Reading a nanobody interface, change by change

The surface covered by this nanobody is a mostly helical patch on the putative D-alanine-poly(phosphoribitol) ligase, subunit 2, from Nitrospirota. Hydrophobic side chains lie there among charged and polar ones, with loops alongside. The binder, a 126-residue VHH, meets the patch with its CDR1 and CDR3 loops. All structures and effects on binding described here are computed predictions, not measurements.

Target sequence: MRTAQETALAKHITEWVKRGRSTNGVDVPDFSEDTDLIAAGILDSRGFIEMMLEVEQQTGNRIDLNDIDPSEFTTIKGLCRCAMSQASPC

Starting binder: QVQLVESGGGLVQAGGSLRLSCAVSGRIFDDDSVGWFRQAPGKEREFVATIGWSDGSTLYADSVKGRFTISRDTAKNMVFLQMNSLKIEDTALYYCAVIGTSIPRLLLRARFYDYWGQGTQVTVSS

Predicted starting complex, target first:
């Protein structure tokens, strides 16, 4: 089940990744929130870390990689879902 | 681009010691980390140890703590894994690899390492 907040976050992160690669003067191939950004070569480890930190900043939550399926870590959808499921107390 | 060449593998008796070397060539940044992974036949690649290139910070798998020591020589672009008190279960192909971070929660995950060596075999006999 996917919340409107999770959907909006995934859209924001998708735009964020596109902006970062366009700023570097590189044409960004089409990708979706389901694309494994590491396997597709769209991000290297440094780019993935920047994306993960952006997700943490947008949500205020720390992503616990020990509780997420490794195959989901490198998709925008999986990372955003993990961040939203680890909500901190208000 | 980064290239990695491992050396120092071989056959050693249980309880013995071996030192692996990893020659790193190409561009390596201050906040990169270099790690050692190992893969036994029929098993997945397993994290062994990592060292931050600039700050020298280290992280070890529980199975090797107290027996293995990772170190680096930034002037010679070398990383080393000193392996003491070797056990039969340490038998594996050992790889060095580079990741573009020092953030600990990513260092354990082989899929985040961008560049890999070809591996050097370590065989521990009883």
């Amino acid at each position: 089940m996917r919340t409107a907040q999770e959907t909006a976050l995934a859209k924001h992160i998708t735009e964020w990744v596109k902006r970062g690669r366009s700023t570097n003067g590189v044409d960004v191939p089409d990708f979706s929130e389901d694309t494994d950004l590491i396997a597709a070569g769209i991000l290297d480890s440094r780019g993935f870390i920047e994306m993960m930190l952006e997700v943490e900043q947008q949500t205020g939550n720390r992503i616990d990689l020990n509780d997420i399926d490794p195959s989901e870590f490198t998709t925008i959808k999986g990372l955003c879902r993990c961040a939203m499921s680890q909500a901190s107390p208000c | 681009q980064v290239q990695l060449v491992e050396s120092g593998g071989g056959l050693v008796q249980a309880g013995g010691s071996l030192r692996l070397s990893c020659a790193v060539s190409g561009r390596i940044f201050d906040d990169d980390s270099v790690g050692w992974f190992r893969q036994a036949p029929g098993k997945e690649r397993e994290f062994v140890a990592t060292i931050g290139w600039s700050d020298g910070s280290t992280l070890y798998a529980d199975s090797v703590k107290g027996r293995f020591t990772i170190s680096r020589d930034t002037a010679k672009n070398m990383v080393f894994l000193q392996m003491n008190s070797l056990k039969i279960e340490d038998t594996a192909l050992y790889y060095c690899a580079v990741i573009g971070t020092s953030i600990p929660r990513l260092l354990l995950r082989a899929r985040f390492y961008d560049y890999w060596g070809q591996g050097t075999q370590v065989t521990v006999s009883s």

Numbering runs sequentially along each chain and follows no antibody scheme. Each candidate is made by changing the working design, meaning the best binder so far, and is compared with it.

1. D31G removes a CDR1 aspartate that forms a salt bridge with target R46. The modelled interface deteriorates, and the starting binder remains the working design. The candidate has no reliable placement on the target. Glycine lacks the negative charge and makes the backbone more flexible, and either effect could be responsible.

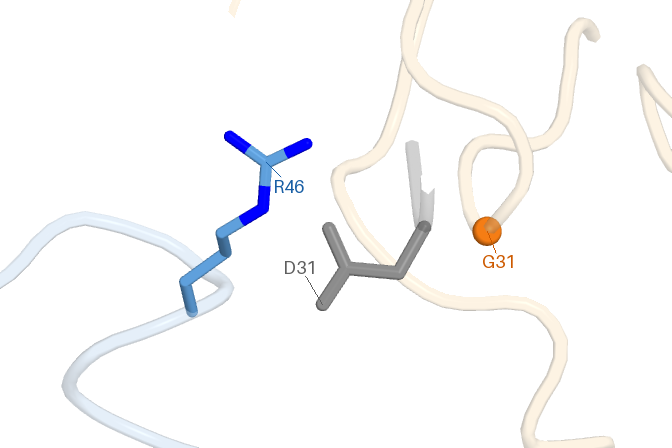
D31G beside target R46, with the old side chain gray, the new residue orange and the target blue. Here and below, any dashes link polar atoms that lie close in one sampled model; a bond that most other predictions lack is treated as absent in the text.

2. I103V and L106E alter CDR3, where I103 grazes target I49 and L53, and L106 rests against target F48, I49 and L65. The pair is predicted to be damaging and is dropped. No convincing pose emerges. Placing a carboxylate among hydrophobic side chains is probably costly, although the valine's share cannot be separated.

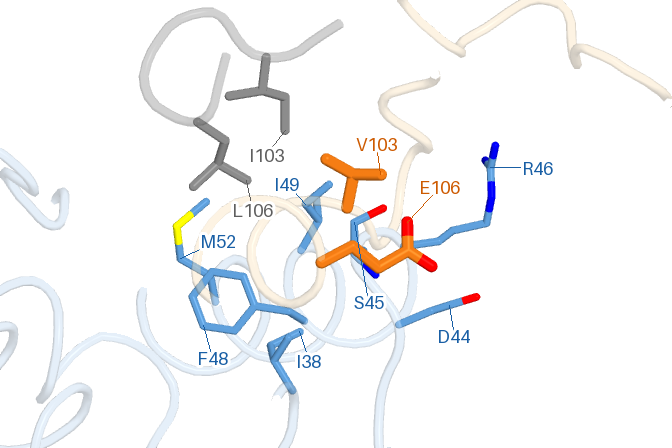
L106E and I103V, laid onto the earlier pose, near target F48, I49 and M52.

3. F112H replaces a CDR3 phenylalanine that lies against target F48 and T74. The change is predicted to be damaging, so F112 stays. The binder's position becomes uncertain. Histidine keeps a flat ring but is smaller and more polar, which suggests that ring shape alone is not enough here.

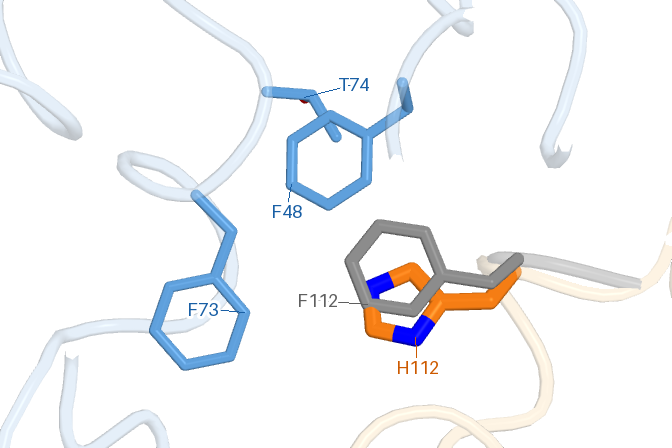
F112H, superimposed on the earlier pose, with target F48, F73 and T74.

4. D32Q exchanges the other CDR1 aspartate paired with target R46 for a neutral amide. The modelled interface deteriorates, and the change is discarded. No dependable complex is predicted. Glutamine can form hydrogen bonds but no salt bridge, and its extra length may also fit poorly.

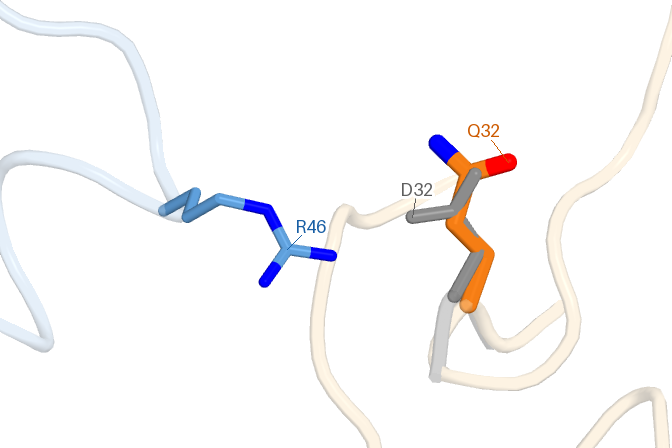
D32Q next to target R46.

5. D31N and D114S neutralize two binder aspartates. D31 pairs with target R46, while D114 in CDR3 touches target S45, hydrogen-bonds to its backbone and side chain, and sits near the like-charged target D44. Together the changes are predicted to be damaging, and neither is kept. The pose is unresolved. Any relief of repulsion is apparently outweighed by what one or both aspartates provide.

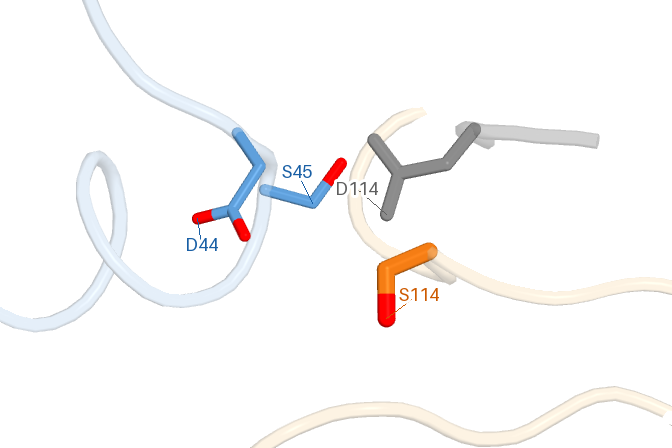
D114S with target D44 and S45.

6. T101I and F112I introduce two isoleucines into CDR3, where T101 contacts target I49 and F112 contacts target F48 and T74. The modelled interface deteriorates, leaving the working design as it is. New contacts cannot be read with confidence. A branched aliphatic chain may be a poor substitute for the broad phenyl ring, but T101I could also contribute.

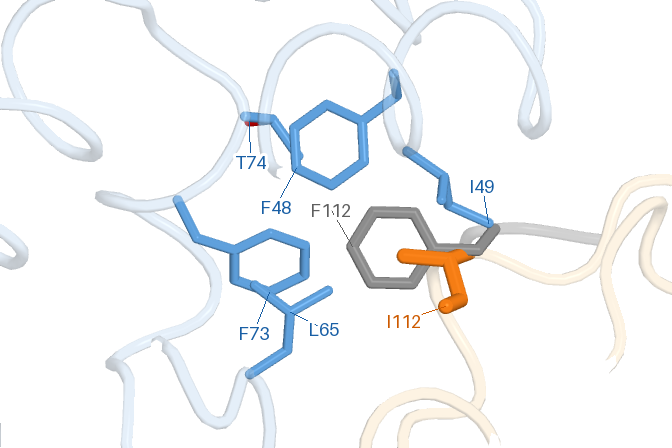
F112I among target F48, I49, L65, F73 and T74.

7. I99L changes a CDR3 residue that only brushes target S45, and F112Q replaces the ring against target F48 and T74. This combination is predicted to be damaging and is set aside. It yields no trustworthy pose. Losing hydrophobic packing at binder position 112 is a plausible cause, in line with candidate 3, though the leucine's effect is unknown.

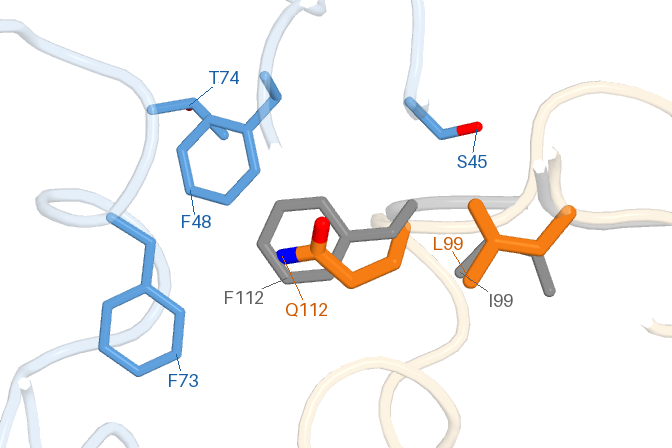
F112Q and I99L, laid onto the earlier pose, with target S45, F48, F73 and T74.

8. R105M and R111H replace two CDR3 arginines. R105 touches target M52 and forms a salt bridge with target E56, but lies near the positive target R62. R111 pairs with target D36 and hydrogen-bonds to target T74. The changes are predicted to be tolerated, with no clear gain, and are not carried forward. M105 now lies against target L65, while H111 hydrogen-bonds to target D36 and touches target I38. The new contacts may roughly repay the lost salt bridges.

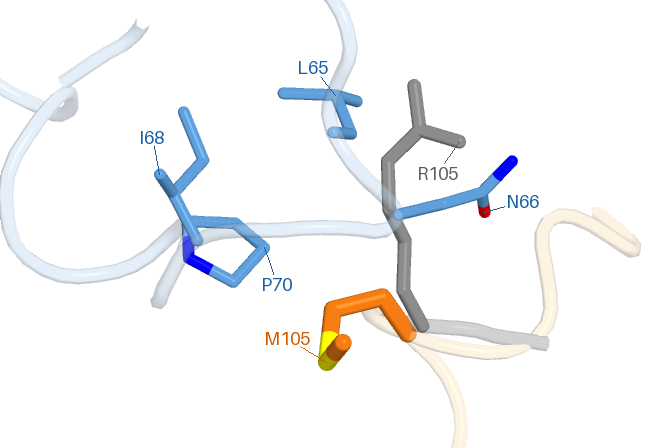
R105M, with the old binder laid onto the new pose, near target L65, N66, I68 and P70.

9. P104I replaces a CDR3 proline with no lasting target contact, and D114Q replaces the aspartate hydrogen-bonded to target S45. The modelled interface deteriorates, so both are dropped. The binder cannot be placed reliably. Proline may help shape the loop, or glutamine may be too long to reproduce the aspartate's hydrogen bonds.

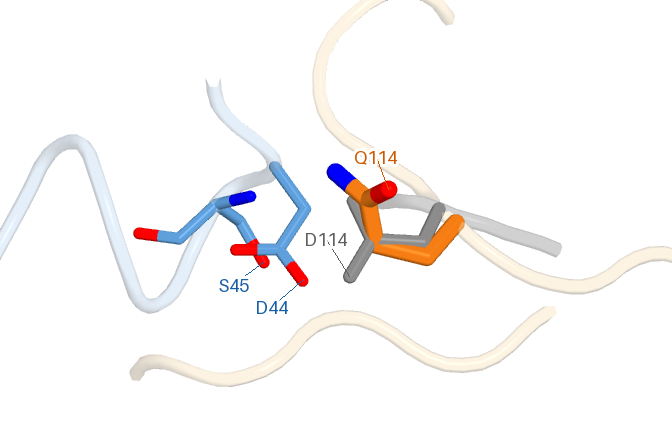
D114Q beside target D44 and S45.

10. F29T and F112T turn two phenylalanines into threonines. F29 in CDR1 makes only glancing contact with target R46, whereas F112 sits against target F48 and T74. The pair is predicted to be damaging and is not retained. No well-defined pose results. Threonine probably covers too little hydrophobic surface at position 112, although losing F29 may matter too.

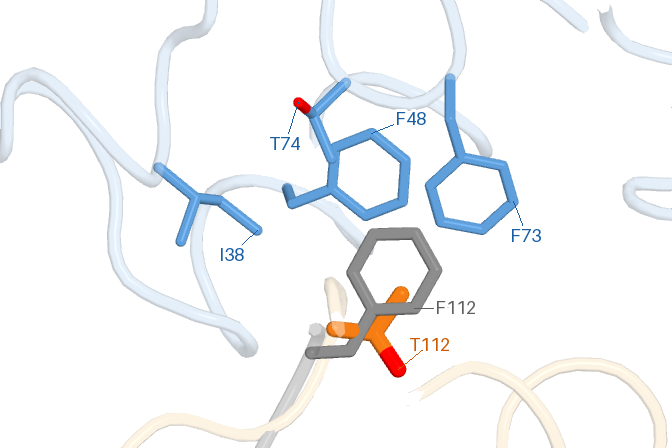
F112T with target I38, F48, F73 and T74.

11. R105Q removes the arginine beside target M52, E56 and R62, and R111K replaces the one bonded to target D36 and T74. The modelled interface improves, and this candidate becomes the working design. Q105 settles against target L65 and N66. K111 keeps the salt bridge and hydrogen bond while packing against target I38 and T74. Elsewhere, binder F29 gains packing with target R46, and binder R109 with target P70. Removing a positive charge near target R62 and fitting lysine more snugly could each help.

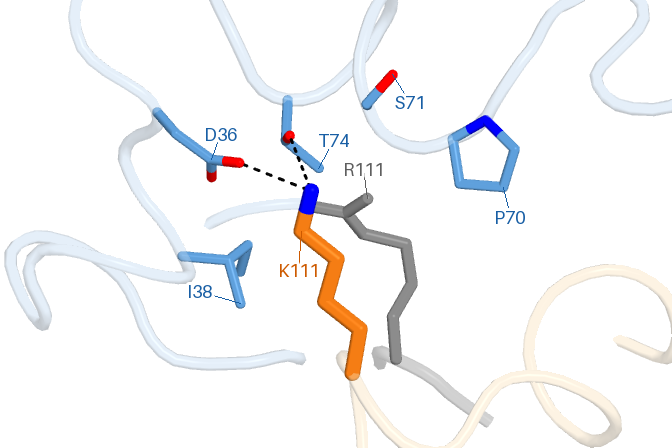
R111K among target D36, I38, P70, S71 and T74.

12. Q105R restores arginine where glutamine contacts target L65 and N66, and R109Y replaces the CDR3 arginine resting on target P70. The modelled interface is essentially unchanged, and the working design stands. R105 touches target L65 without recovering its original salt bridge, and Y109 only skims target P70. Both changes could be neutral, or their effects could cancel.

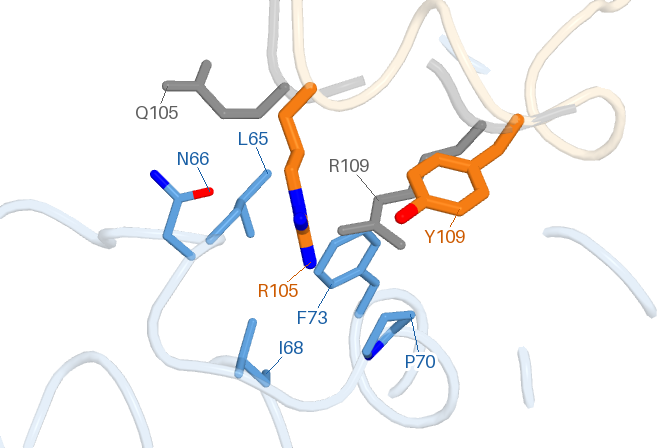
Q105R and R109Y with target L65, N66, I68, P70 and F73.

13. R109L replaces the arginine on target P70, and D114A removes the carboxylate hydrogen-bonded to target S45. The combination is predicted to be damaging and is discarded. L109 contacts target P70 and F73, but A114 makes no consistent contact. Binder F112 gains packing with target S45, while binder F29 loses its packing with target R46. The missing hydrogen bonds are a likely cost, though leucine may share the blame.

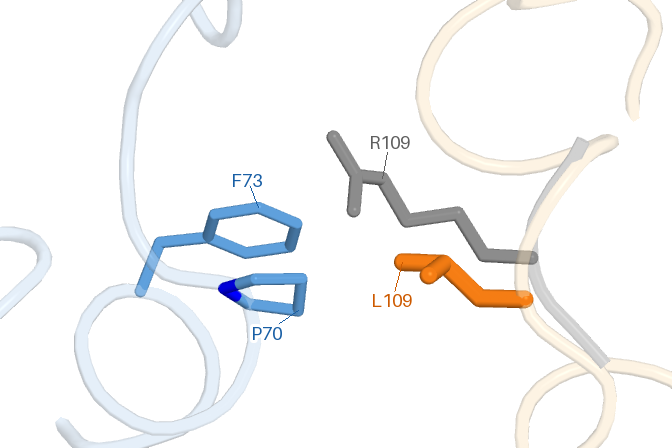
R109L near target P70 and F73.

14. R109Y alone replaces the arginine that lies against target P70. The change is predicted to be advantageous and joins the working design. Y109 keeps that packing and hydrogen-bonds to the backbone of target I68, although packing is lost between binder F29 and target R46, and between binder L106 and target L65. Tyrosine probably suits this spot by combining a ring with a hydrogen-bonding group. Candidate 12 differs only in having R105, so glutamine appears the better companion to Y109.

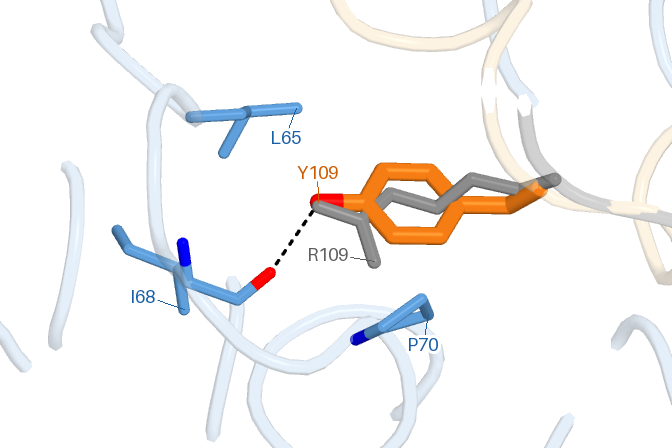
R109Y beside target L65, I68 and P70.

15. I103F enlarges a residue that contacts target I49, and L106I reshapes one lying against target F48, I49 and F73. The modelled interface improves, and both changes are carried forward. F103 reaches target M52 as well as I49, while I106 keeps the leucine's partners. Binder I99 now packs against target S45, and binder Q105 hydrogen-bonds to the backbone of target L65 and N66. Fuller hydrophobic coverage may seat the whole loop better, but neither change can be credited alone.

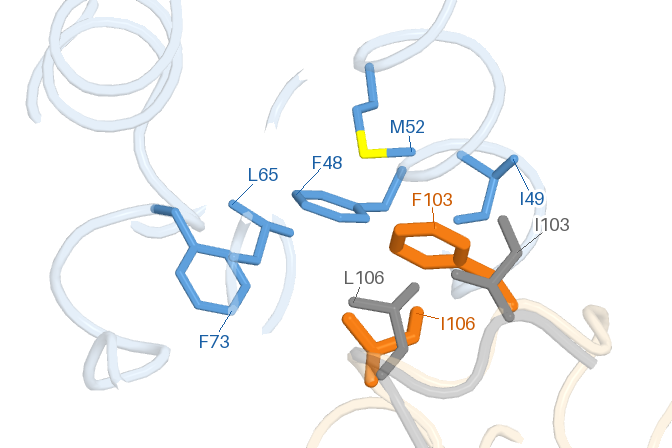
L106I and I103F with target F48, I49, M52, L65 and F73.

16. D32T removes a salt-bridge partner of target R46, and I106V shortens the side chain against target F48, I49 and F73. The modelled interface deteriorates sharply, and neither change is kept. T32 has no stable contact, and V106 scarcely reaches target F48 and F73. Binder Y109 loses its hydrogen bond to target I68, though binder F29 regains packing with target R46. Weakening charge pairing and hydrophobic packing together may explain the size of the loss.

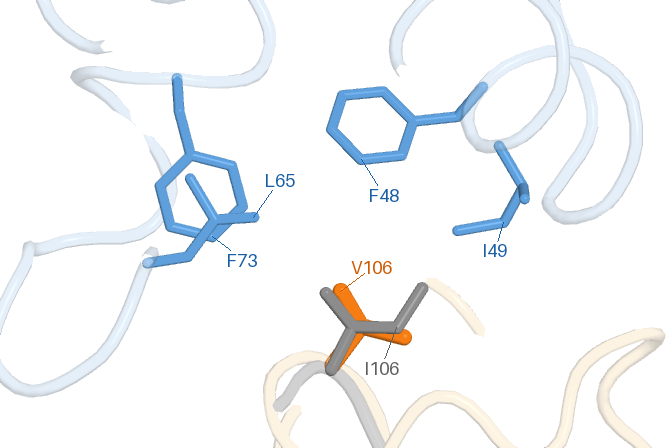
I106V among target F48, I49, L65 and F73.

17. D32E lengthens the acid paired with target R46, and Y109L replaces the tyrosine that touches target P70 and hydrogen-bonds to target I68. The pair is predicted to be severely damaging and is dropped. E32 keeps the salt bridge and L109 still touches target P70, but the hydrogen bond disappears. Binder I106 loses packing with target F48, and binder K111 with target P70, while binder F112 gains it with target S45. Either change might shift the binder, but these modest contact differences do not fully explain so large a loss.

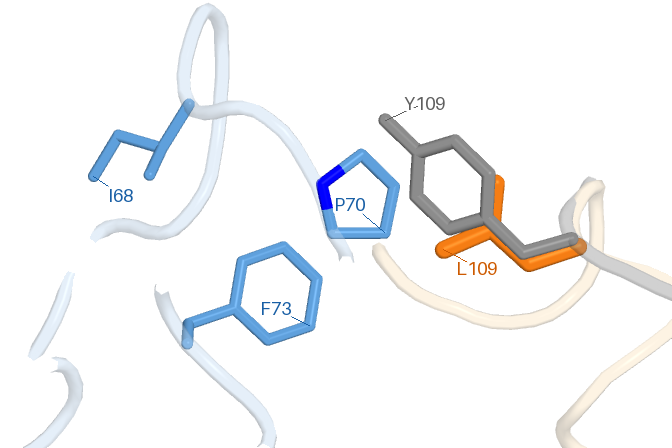
Y109L near target I68, P70 and F73.

The best design overall is candidate 15, which carries I103F, R105Q, L106I, R109Y and R111K, all in CDR3. Its modelled interface is far better than the starting binder's and is predicted with confidence.

Final binder: QVQLVESGGGLVQAGGSLRLSCAVSGRIFDDDSVGWFRQAPGKEREFVATIGWSDGSTLYADSVKGRFTISRDTAKNMVFLQMNSLKIEDTALYYCAVIGTSFPQILLYAKFYDYWGQGTQVTVSS

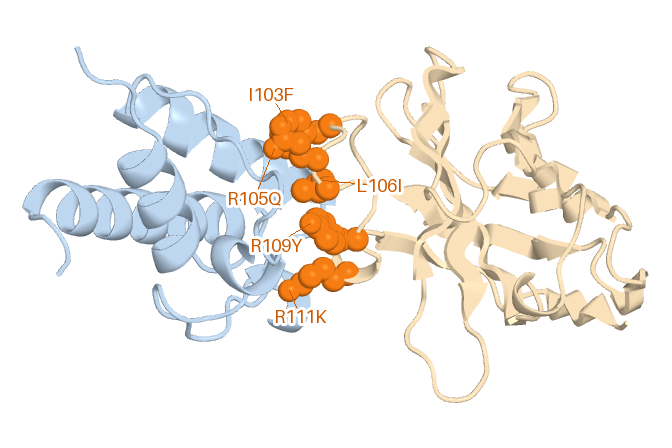
The whole final complex, with the target pale blue, the binder pale orange and the side chains that differ from the start as orange spheres.

Against this target, the predictions favor a closely fitted hydrophobic centre. Binder F112 lies against target I38, F48, F73 and T74, binder I106 against target F48, I49 and F73, and binder F103 against target I49 and M52. Every candidate that replaces F112 fares worse, although only histidine is tested alone.

Around that centre, they favor specific polar partners. Binder D31 and D32 offer short acidic side chains to target R46, while binder D114 and the backbone of G100 hydrogen-bond to target S45. Binder K111 supplies a positive charge for target D36. Neutral hydrogen-bonding residues, Q105 and Y109, suit the backbone of the target loop at L65, N66 and I68.

The predictions argue against removing either of those CDR1 charges or the phenyl ring at 112. With less certainty, because the evidence comes from paired changes, they also disfavor a charged or smaller residue at 106, leucine at 109, a longer acid at 32, and replacing D114, despite its closeness to target D44.